# Fitting a helical minibinder to a Fibrisoma thioredoxin-like protein

This site poses a problem of mixed chemistry. Leucines and aromatic rings lie among acidic and polar side chains, so a binder must cover greasy surface without stranding charges or hydrogen-bonding groups. The target is a thioredoxin-like fold domain-containing protein from Fibrisoma, possibly a single domain of it, and the binder has 74 residues. Nothing here was tested in a laboratory: structures and effects on binding all come from computation.

Target: MVELIEFGDFMCPGCRKARQPLLAILSRFDSQVNYRYRHFPNRQQSESWLAAVAVEAARRQGKFWPMYHSLFAQRSLCLDNLSALAVQLGLDVNRFLDDLQDERVYHRIEDDQRAGLLLEVSTTPTLVIDGLRFHGGLTQARLIPLIRQHIRRTTAPVLDTVNRSTGQVHWGDTVQ

Starting binder: KLTKKDKKRLRKILRVIIYVARFSHGSTEEVVKRLFRLLVHYAREHGKDVREEIIEILIEFIREFFARFRRRDR

Predicted structure:
């Protein structure tokens, strides 16, 4: 199973443009790719931080992916839209708003951003495929051959450590 | 006239703005701009009749925000 990590920002035009192509690629490879989204919000874009905090607050109620898709579908983001999205997703709205004020949610985002900086991520979206940073545009023509190459590597006789590092945790992370 | 529920919700949203500014290293100017956008949004949604109530809540929160922000910077 190939590990695919995206360092992204819900308000970044590049991330938004890449959303449908990336989702199509993930659907093509389905169980052969373990996709993770890690936050890399623009420091000077408070809306980027708010979106990241909102999806992590939704994670605490088991709704990370529904909120992830909803946030990428929004054209503009405001605090009242987040309340409406929380209602639509069946979240406890009071708990959601309280979690938006929880420092642990913000520190999770800081941890992701720090991890990106250590991998020399400077723009979004940035893909990391089996630990190797991908350069260039997120097109099917570029990504599909590369992912297939990495799949062939992981289907050869494999050390236990590689398999554990690409485990199921990325898609099924437990809300604390 | 804003309901108690509307005021409570507004105060929660204002606190979120403080936390976002803190973690995004937002400037005082950026916070003020977001507070003005929030004022315009609530005045538009609830009508002009509640504008003064919203301003009073914003002033209260600006005072609280500067107190917290200054202590943290020291």
């Amino acid at each position: 199973m190939v590990e695919l990590i995206e360092f992204g920002d819900f308000m970044c035009p590049g991330c938004r443009k890449a959303r449908q192509p990336l989702l199509a690629i993930l659907s093509r490879f389905d169980s052969q790719v373990n996709y993770r989204y890690r936050h890399f919000p623009n420091r000077q874009q408070s809306e980027s931080w708010l979106a990241a905090v909102a999806v992590e607050a939704a994670r605490r109620q088991g709704k990370f992916w529904p909120m992830y898709h909803s946030l990428f579908a929004q054209r503009s983001l405001c605090l009242d839209n987040l309340s409406a999205l929380a209602v639509q997703l069946g979240l406890d709205v009071n708990r959601f708003l309280d979690d938006l004020q929880d420092e642990r949610v913000y520190h999770r985002i800081e941890d992701d951003q720090r991890a990106g900086l250590l991998l020399e991520v400077s723009t979004t979206p940035t893909l990391v495929i089996d630990g190797l940073r991908f350069h260039g545009g997120l097109t099917q023509a570029r990504l599909i051959p590369l992912i297939r190459q990495h799949i062939r590597r992981t289907t050869a006789p494999v050390l236990d450590t590689v398999n554990r590092s690409t485990g199921q945790v990325h898609w099924g992370d437990t809300v604390q | 006239k804003l309901t108690k529920k509307d005021k409570k919700r507004l105060r929660k949203i204002l606190r979120v703005i403080i936390y976002v500014a803190r973690f995004s290293h937002g400037s005082t100017e950026e916070v003020v701009k977001r507070l003005f956008r929030l004022l315009v949004h609530y005045a538009r949604e609830h009508g002009k009749d509640v504008r003064e109530e919203i301003i009073e809540i914003l002033i209260e929160f600006i005072r609280e925000f500067f107190a917290r922000f200054r202590r943290r910077d020291r």

All changes are in the binder. Each mutant is built on, and compared with, the baseline: the best design so far.

## 1. I13L + F23L + S24G

Predicted binding is reduced, and no reliable pose emerges. In the baseline, the binder's I13 touches target L79, S24 touches target W49, and F23 lies against target W49, E103, Y106, H107 and E110. Losing that ring or loosening the helix with glycine could each be responsible.

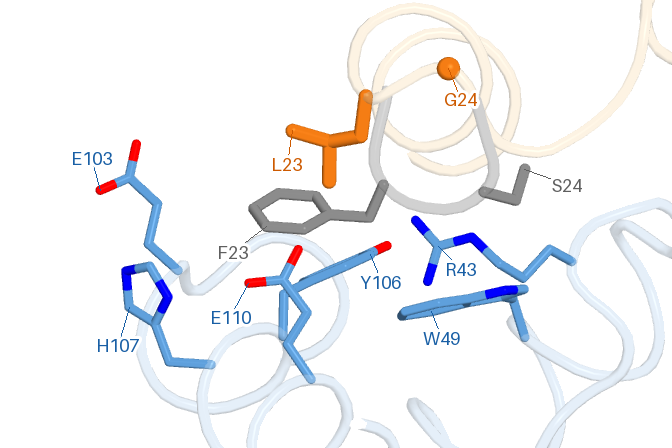
F23L + S24G near target W49, Y106 and H107, with old side chains gray, new ones orange and target residues blue. The close-ups each come from a single predicted structure, whose polar contacts are dashed; some don't hold up in repeat predictions, and the text doesn't count them.

## 2. S24A + G26L

This mutant underperforms in silico. Binder S24 normally meets target W49, while loop residue G26 has no steady partner. The mutant cannot be placed confidently, so contacts offer no explanation.

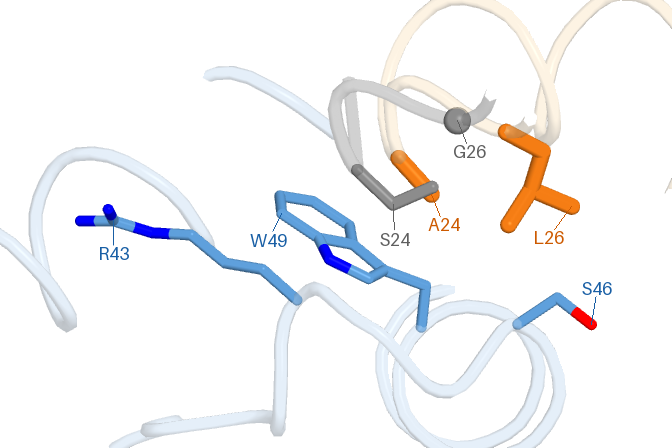
S24A + G26L beside target R43, S46 and W49.

## 3. Y19M + S24A + L38Q

The modelled interface improves, making this the baseline. In the binder's first helix, M19 keeps tyrosine's contacts with target Q101, E103 and Y106, and A24 adds target S46 to W49. Q38, in the second helix, only grazes target D80. Binder H25 gains a hydrogen bond to target R43, while I17 leaves target L79. Alanine's helix preference may help, but no change is isolated.

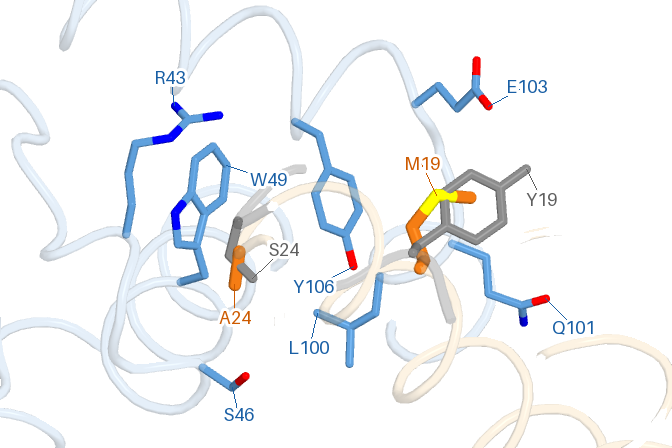
Y19M + S24A with target S46, W49, Q101, E103 and Y106.

## 4. R22I + F23I

Predicted affinity is far lower, with no trustworthy pose. The binder gives up R22's salt bridge to target E103 and F23's ring against target W49, Y106, H107 and E110. Branched isoleucine supplies neither a charge nor a flat face, a plausible cost.

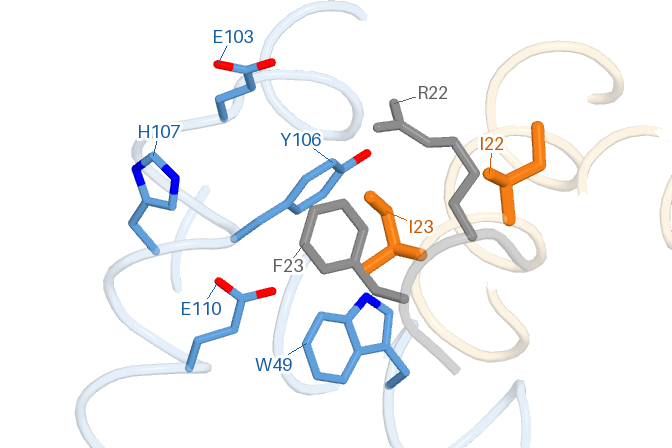
R22I + F23I near target W49, E103 and Y106.

## 5. V16A + H41R

The pair is predicted to boost binding and is carried forward. Binder A16 still meets target L100 but loses Q101. Where histidine scarcely reached target N81, the longer R41 hydrogen-bonds to it and to the backbone of target D80. Binder R9 also gains a hydrogen bond to target N94, and R37 a salt bridge to target E47. Arginine's reach or a closer fit around alanine could contribute.

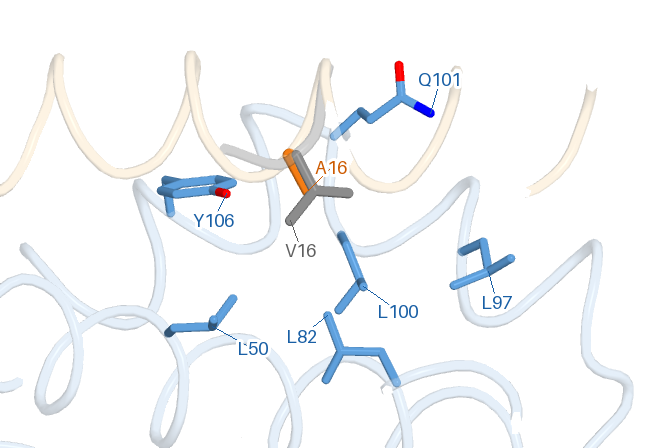
V16A among target L97, L100, Q101 and Y106.

## 6. K12T + A16T

The modelled interface deteriorates sharply, leaving the pose uncertain. Binder K12 lays its chain on target L97 and pairs its charge with target D98; threonine is short and neutral. T16 also brings a hydroxyl to where alanine meets target L100. Either mismatch may matter.

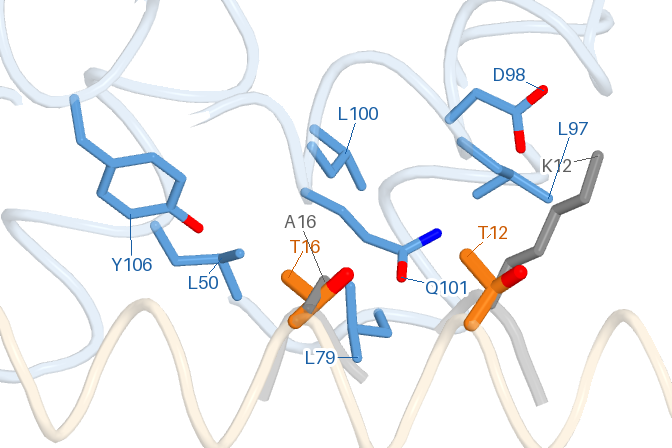
K12T + A16T near target L97, D98 and L100.

## 7. I13F + V20A

Predicted binding is improved, and the baseline takes both changes. Binder position 13 trades target L97 for L50, C78 and L79, a hydrophobic patch suited to a ring. A20 keeps valine's partners, target S46, L50 and Y106. The binder's A16 backbone now hydrogen-bonds to target Y106 and L10 reaches target L79, although R37's salt bridge goes. The helix may be settling closer.

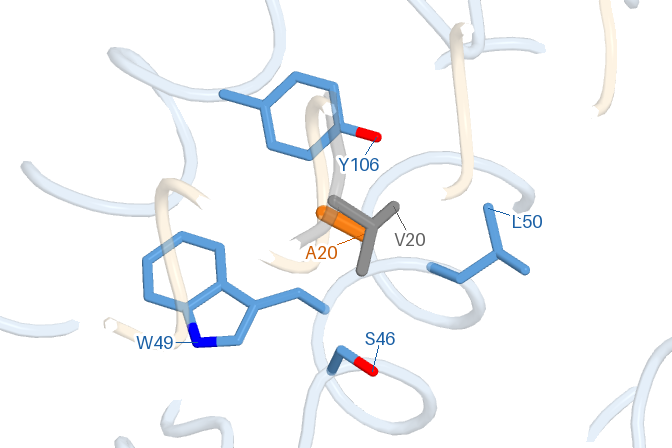
V20A facing target S46, W49, L50 and Y106.

## 8. F23P + E45D

This combination is predicted to diminish binding greatly. Binder P23 retains target W49 and Y106 but loses E103, H107 and E110, and the A16 hydrogen bond gives way to one from binder A20. Proline probably distorts the helix as well as covering less surface. Binder D45, like glutamate, leaves a negative charge near target D80.

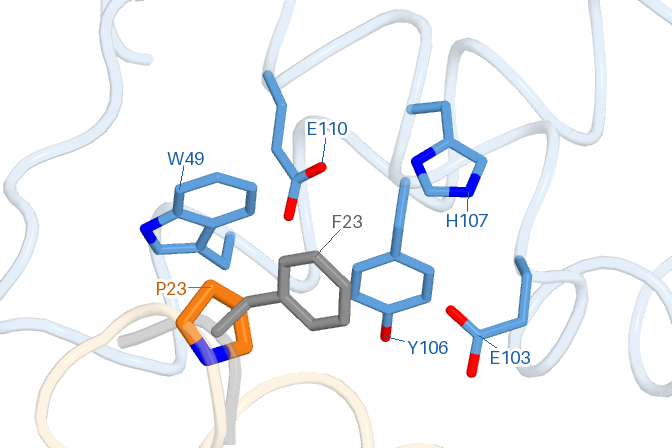
F23P with target W49, E103, Y106, H107 and E110.

## 9. A24G + H46F

Predicted affinity falls steeply, and placement becomes unreliable. Glycine removes the binder methyl group that touches target S46, while phenylalanine cannot reproduce binder H46's hydrogen bond to target D80. The two effects cannot be separated.

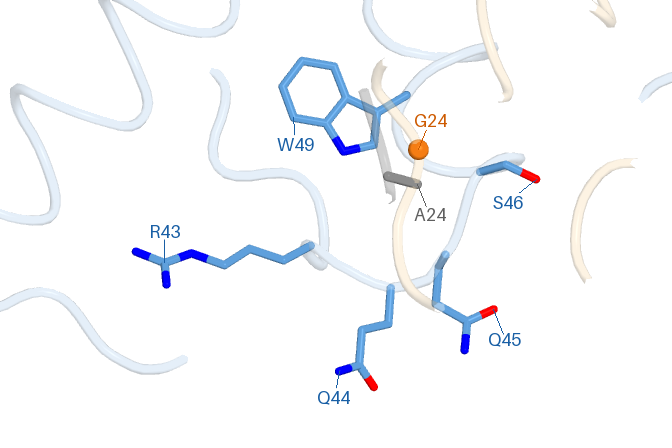
A24G near target S46 and W49, laid onto the baseline's pose.

## 10. R15D + A24P

The mutant underperforms badly in silico and has no dependable pose. Binder R15 rests on target Q101; aspartate is shorter and brings negative charge to an already acidic surface. Proline, replacing the alanine against target S46, may disrupt the end of the first helix.

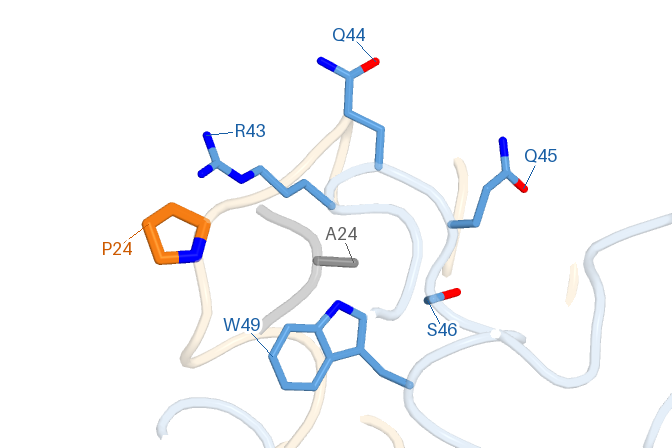
A24P near target Q45, S46 and W49, superimposed on the baseline's pose.

## 11. M19L + R34Q

Predicted binding is essentially unchanged, so the baseline stands. Binder L19 keeps target E103 and Y106 and adds Q101, though a few neighbouring contacts slip. Binder Q34 merely brushes target S46, to which arginine hydrogen-bonded, suggesting that bond is dispensable.

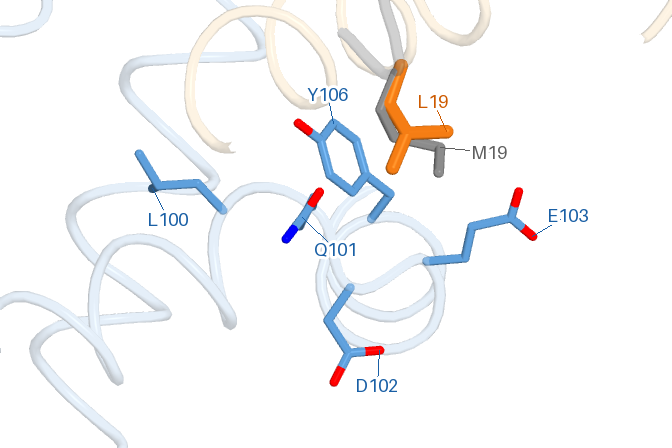
M19L beside target Q101, E103 and Y106.

## 12. F23M + R41M

Predicted affinity is lower. Binder M23 holds target W49, Y106 and E110 but loses E103 and H107. Binder M41 still touches target C78 but cannot make arginine's hydrogen bond, which in this baseline goes to target S76. The binder's A16 hydrogen bond also disappears. Methionine seems an incomplete substitute at one or both positions.

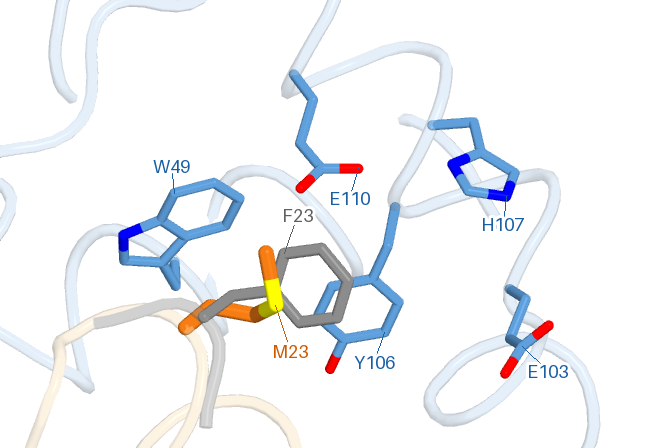
F23M against target W49, Y106, H107 and E110.

## 13. K12F + E45S

Predicted binding is greatly reduced, without a credible pose. Serine removes binder E45's charge near target D80, which ought to be welcome. Suspicion therefore falls on F12, which cannot keep lysine's salt bridge to target D98, though neither change is tested alone.

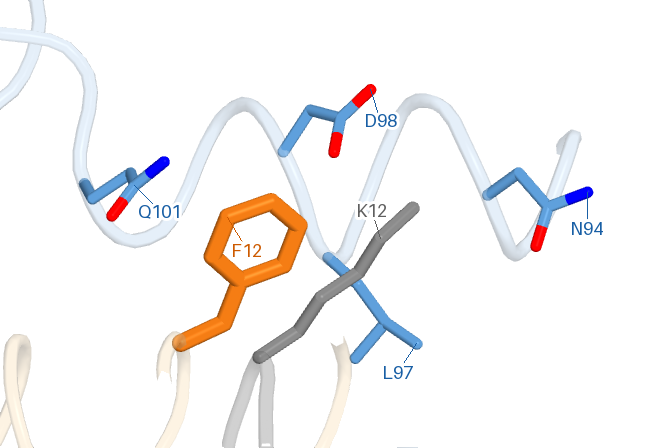
K12F near target N94, L97, D98 and Q101.

## 14. G26L + E45I

This mutant outperforms the baseline in silico and replaces it. Binder L26 reaches target Q44 and S46, where glycine had no stable contact. I45 swaps a repulsive charge for packing on target D80, against which binder H46 now packs too. Both added coverage and relieved repulsion probably help. G26L and S24A, unsuccessful in mutant 2, now coexist, so their effect appears to depend on context.

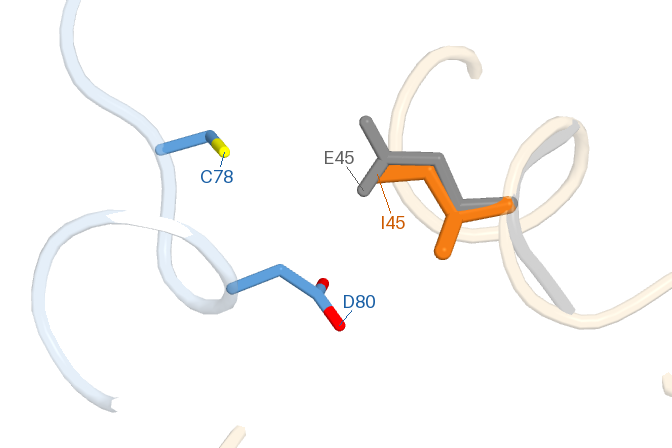
E45I next to target C78 and D80.

## 15. K8R + V31I

Predicted affinity stays about level, and neither change is kept. Neither binder position steadily contacts the target before or after these conservative swaps. Binder A20 picks up target W49 without evident benefit.

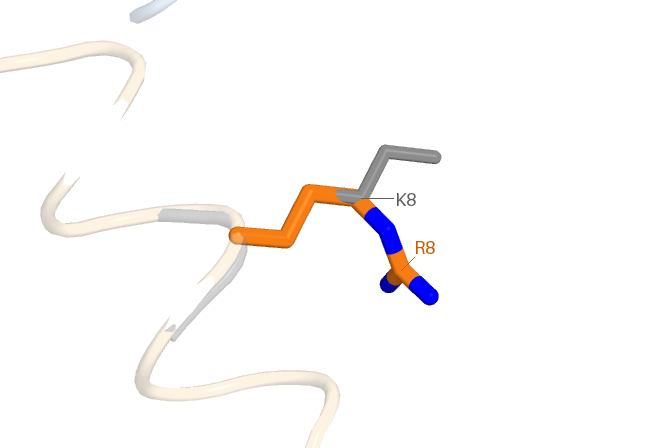
K8R, with no target residue near enough to draw.

## 16. R22K + F23Y

The modelled interface is about as good as before, so the baseline remains. Binder K22 just skims target E103, where arginine had no steady contact by this stage. Y23 packs against target W49, Y106 and E110 and hydrogen-bonds to W49 through its backbone, but loses E103 and H107. Keeping an aromatic ring probably explains the tolerance.

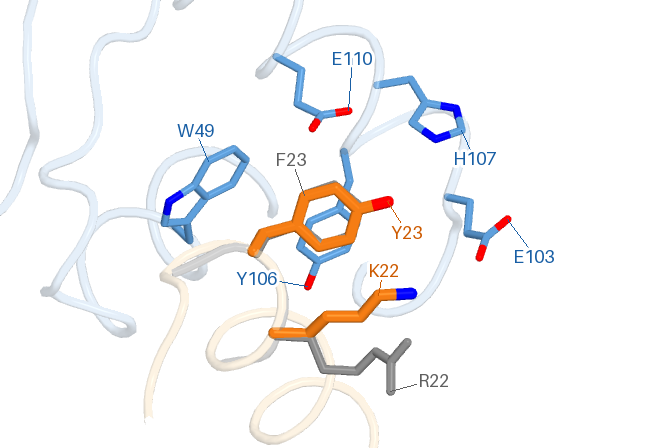
R22K + F23Y with target W49, E103, Y106 and E110.

## What the target asks of a binder

The best design is mutant 14, carrying I13F + V16A + Y19M + V20A + S24A + G26L + L38Q + H41R + E45I. Its interface is confidently modelled, and its predicted binding is far better than at the start.

Final binder: KLTKKDKKRLRKFLRAIIMAARFAHLSTEEVVKRLFRQLVRYARIHGKDVREEIIEILIEFIREFFARFRRRDR

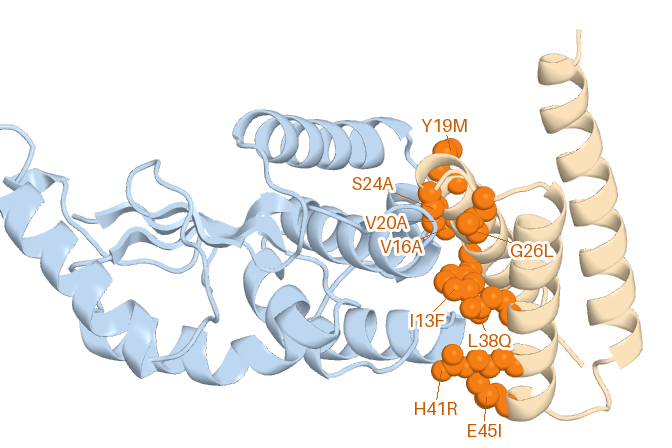
The final complex, with the target pale blue, the binder pale orange and changed side chains as orange spheres.

Because changes came in groups, each positional preference is an inference. On the binder's first helix, the predictions favor rings at 13, against target L50, C78 and L79, and at 23, against target W49 and Y106. They favor alanine at binder positions 16, 20 and 24, methionine or leucine at 19, and lysine at 12 to pair with target D98.

Beyond that helix, they favor a loop leucine at binder position 26 and hydrogen-bond donors at 38, 41 and 46, facing the target's S76–D80 stretch. Binder position 45 does best with isoleucine rather than an acid beside target D80.

Designs fare worse in the predictions when they put glycine or proline near the end of the binder's first helix, replace the ring at 23 with a nonaromatic side chain, or remove the positive charge at 12.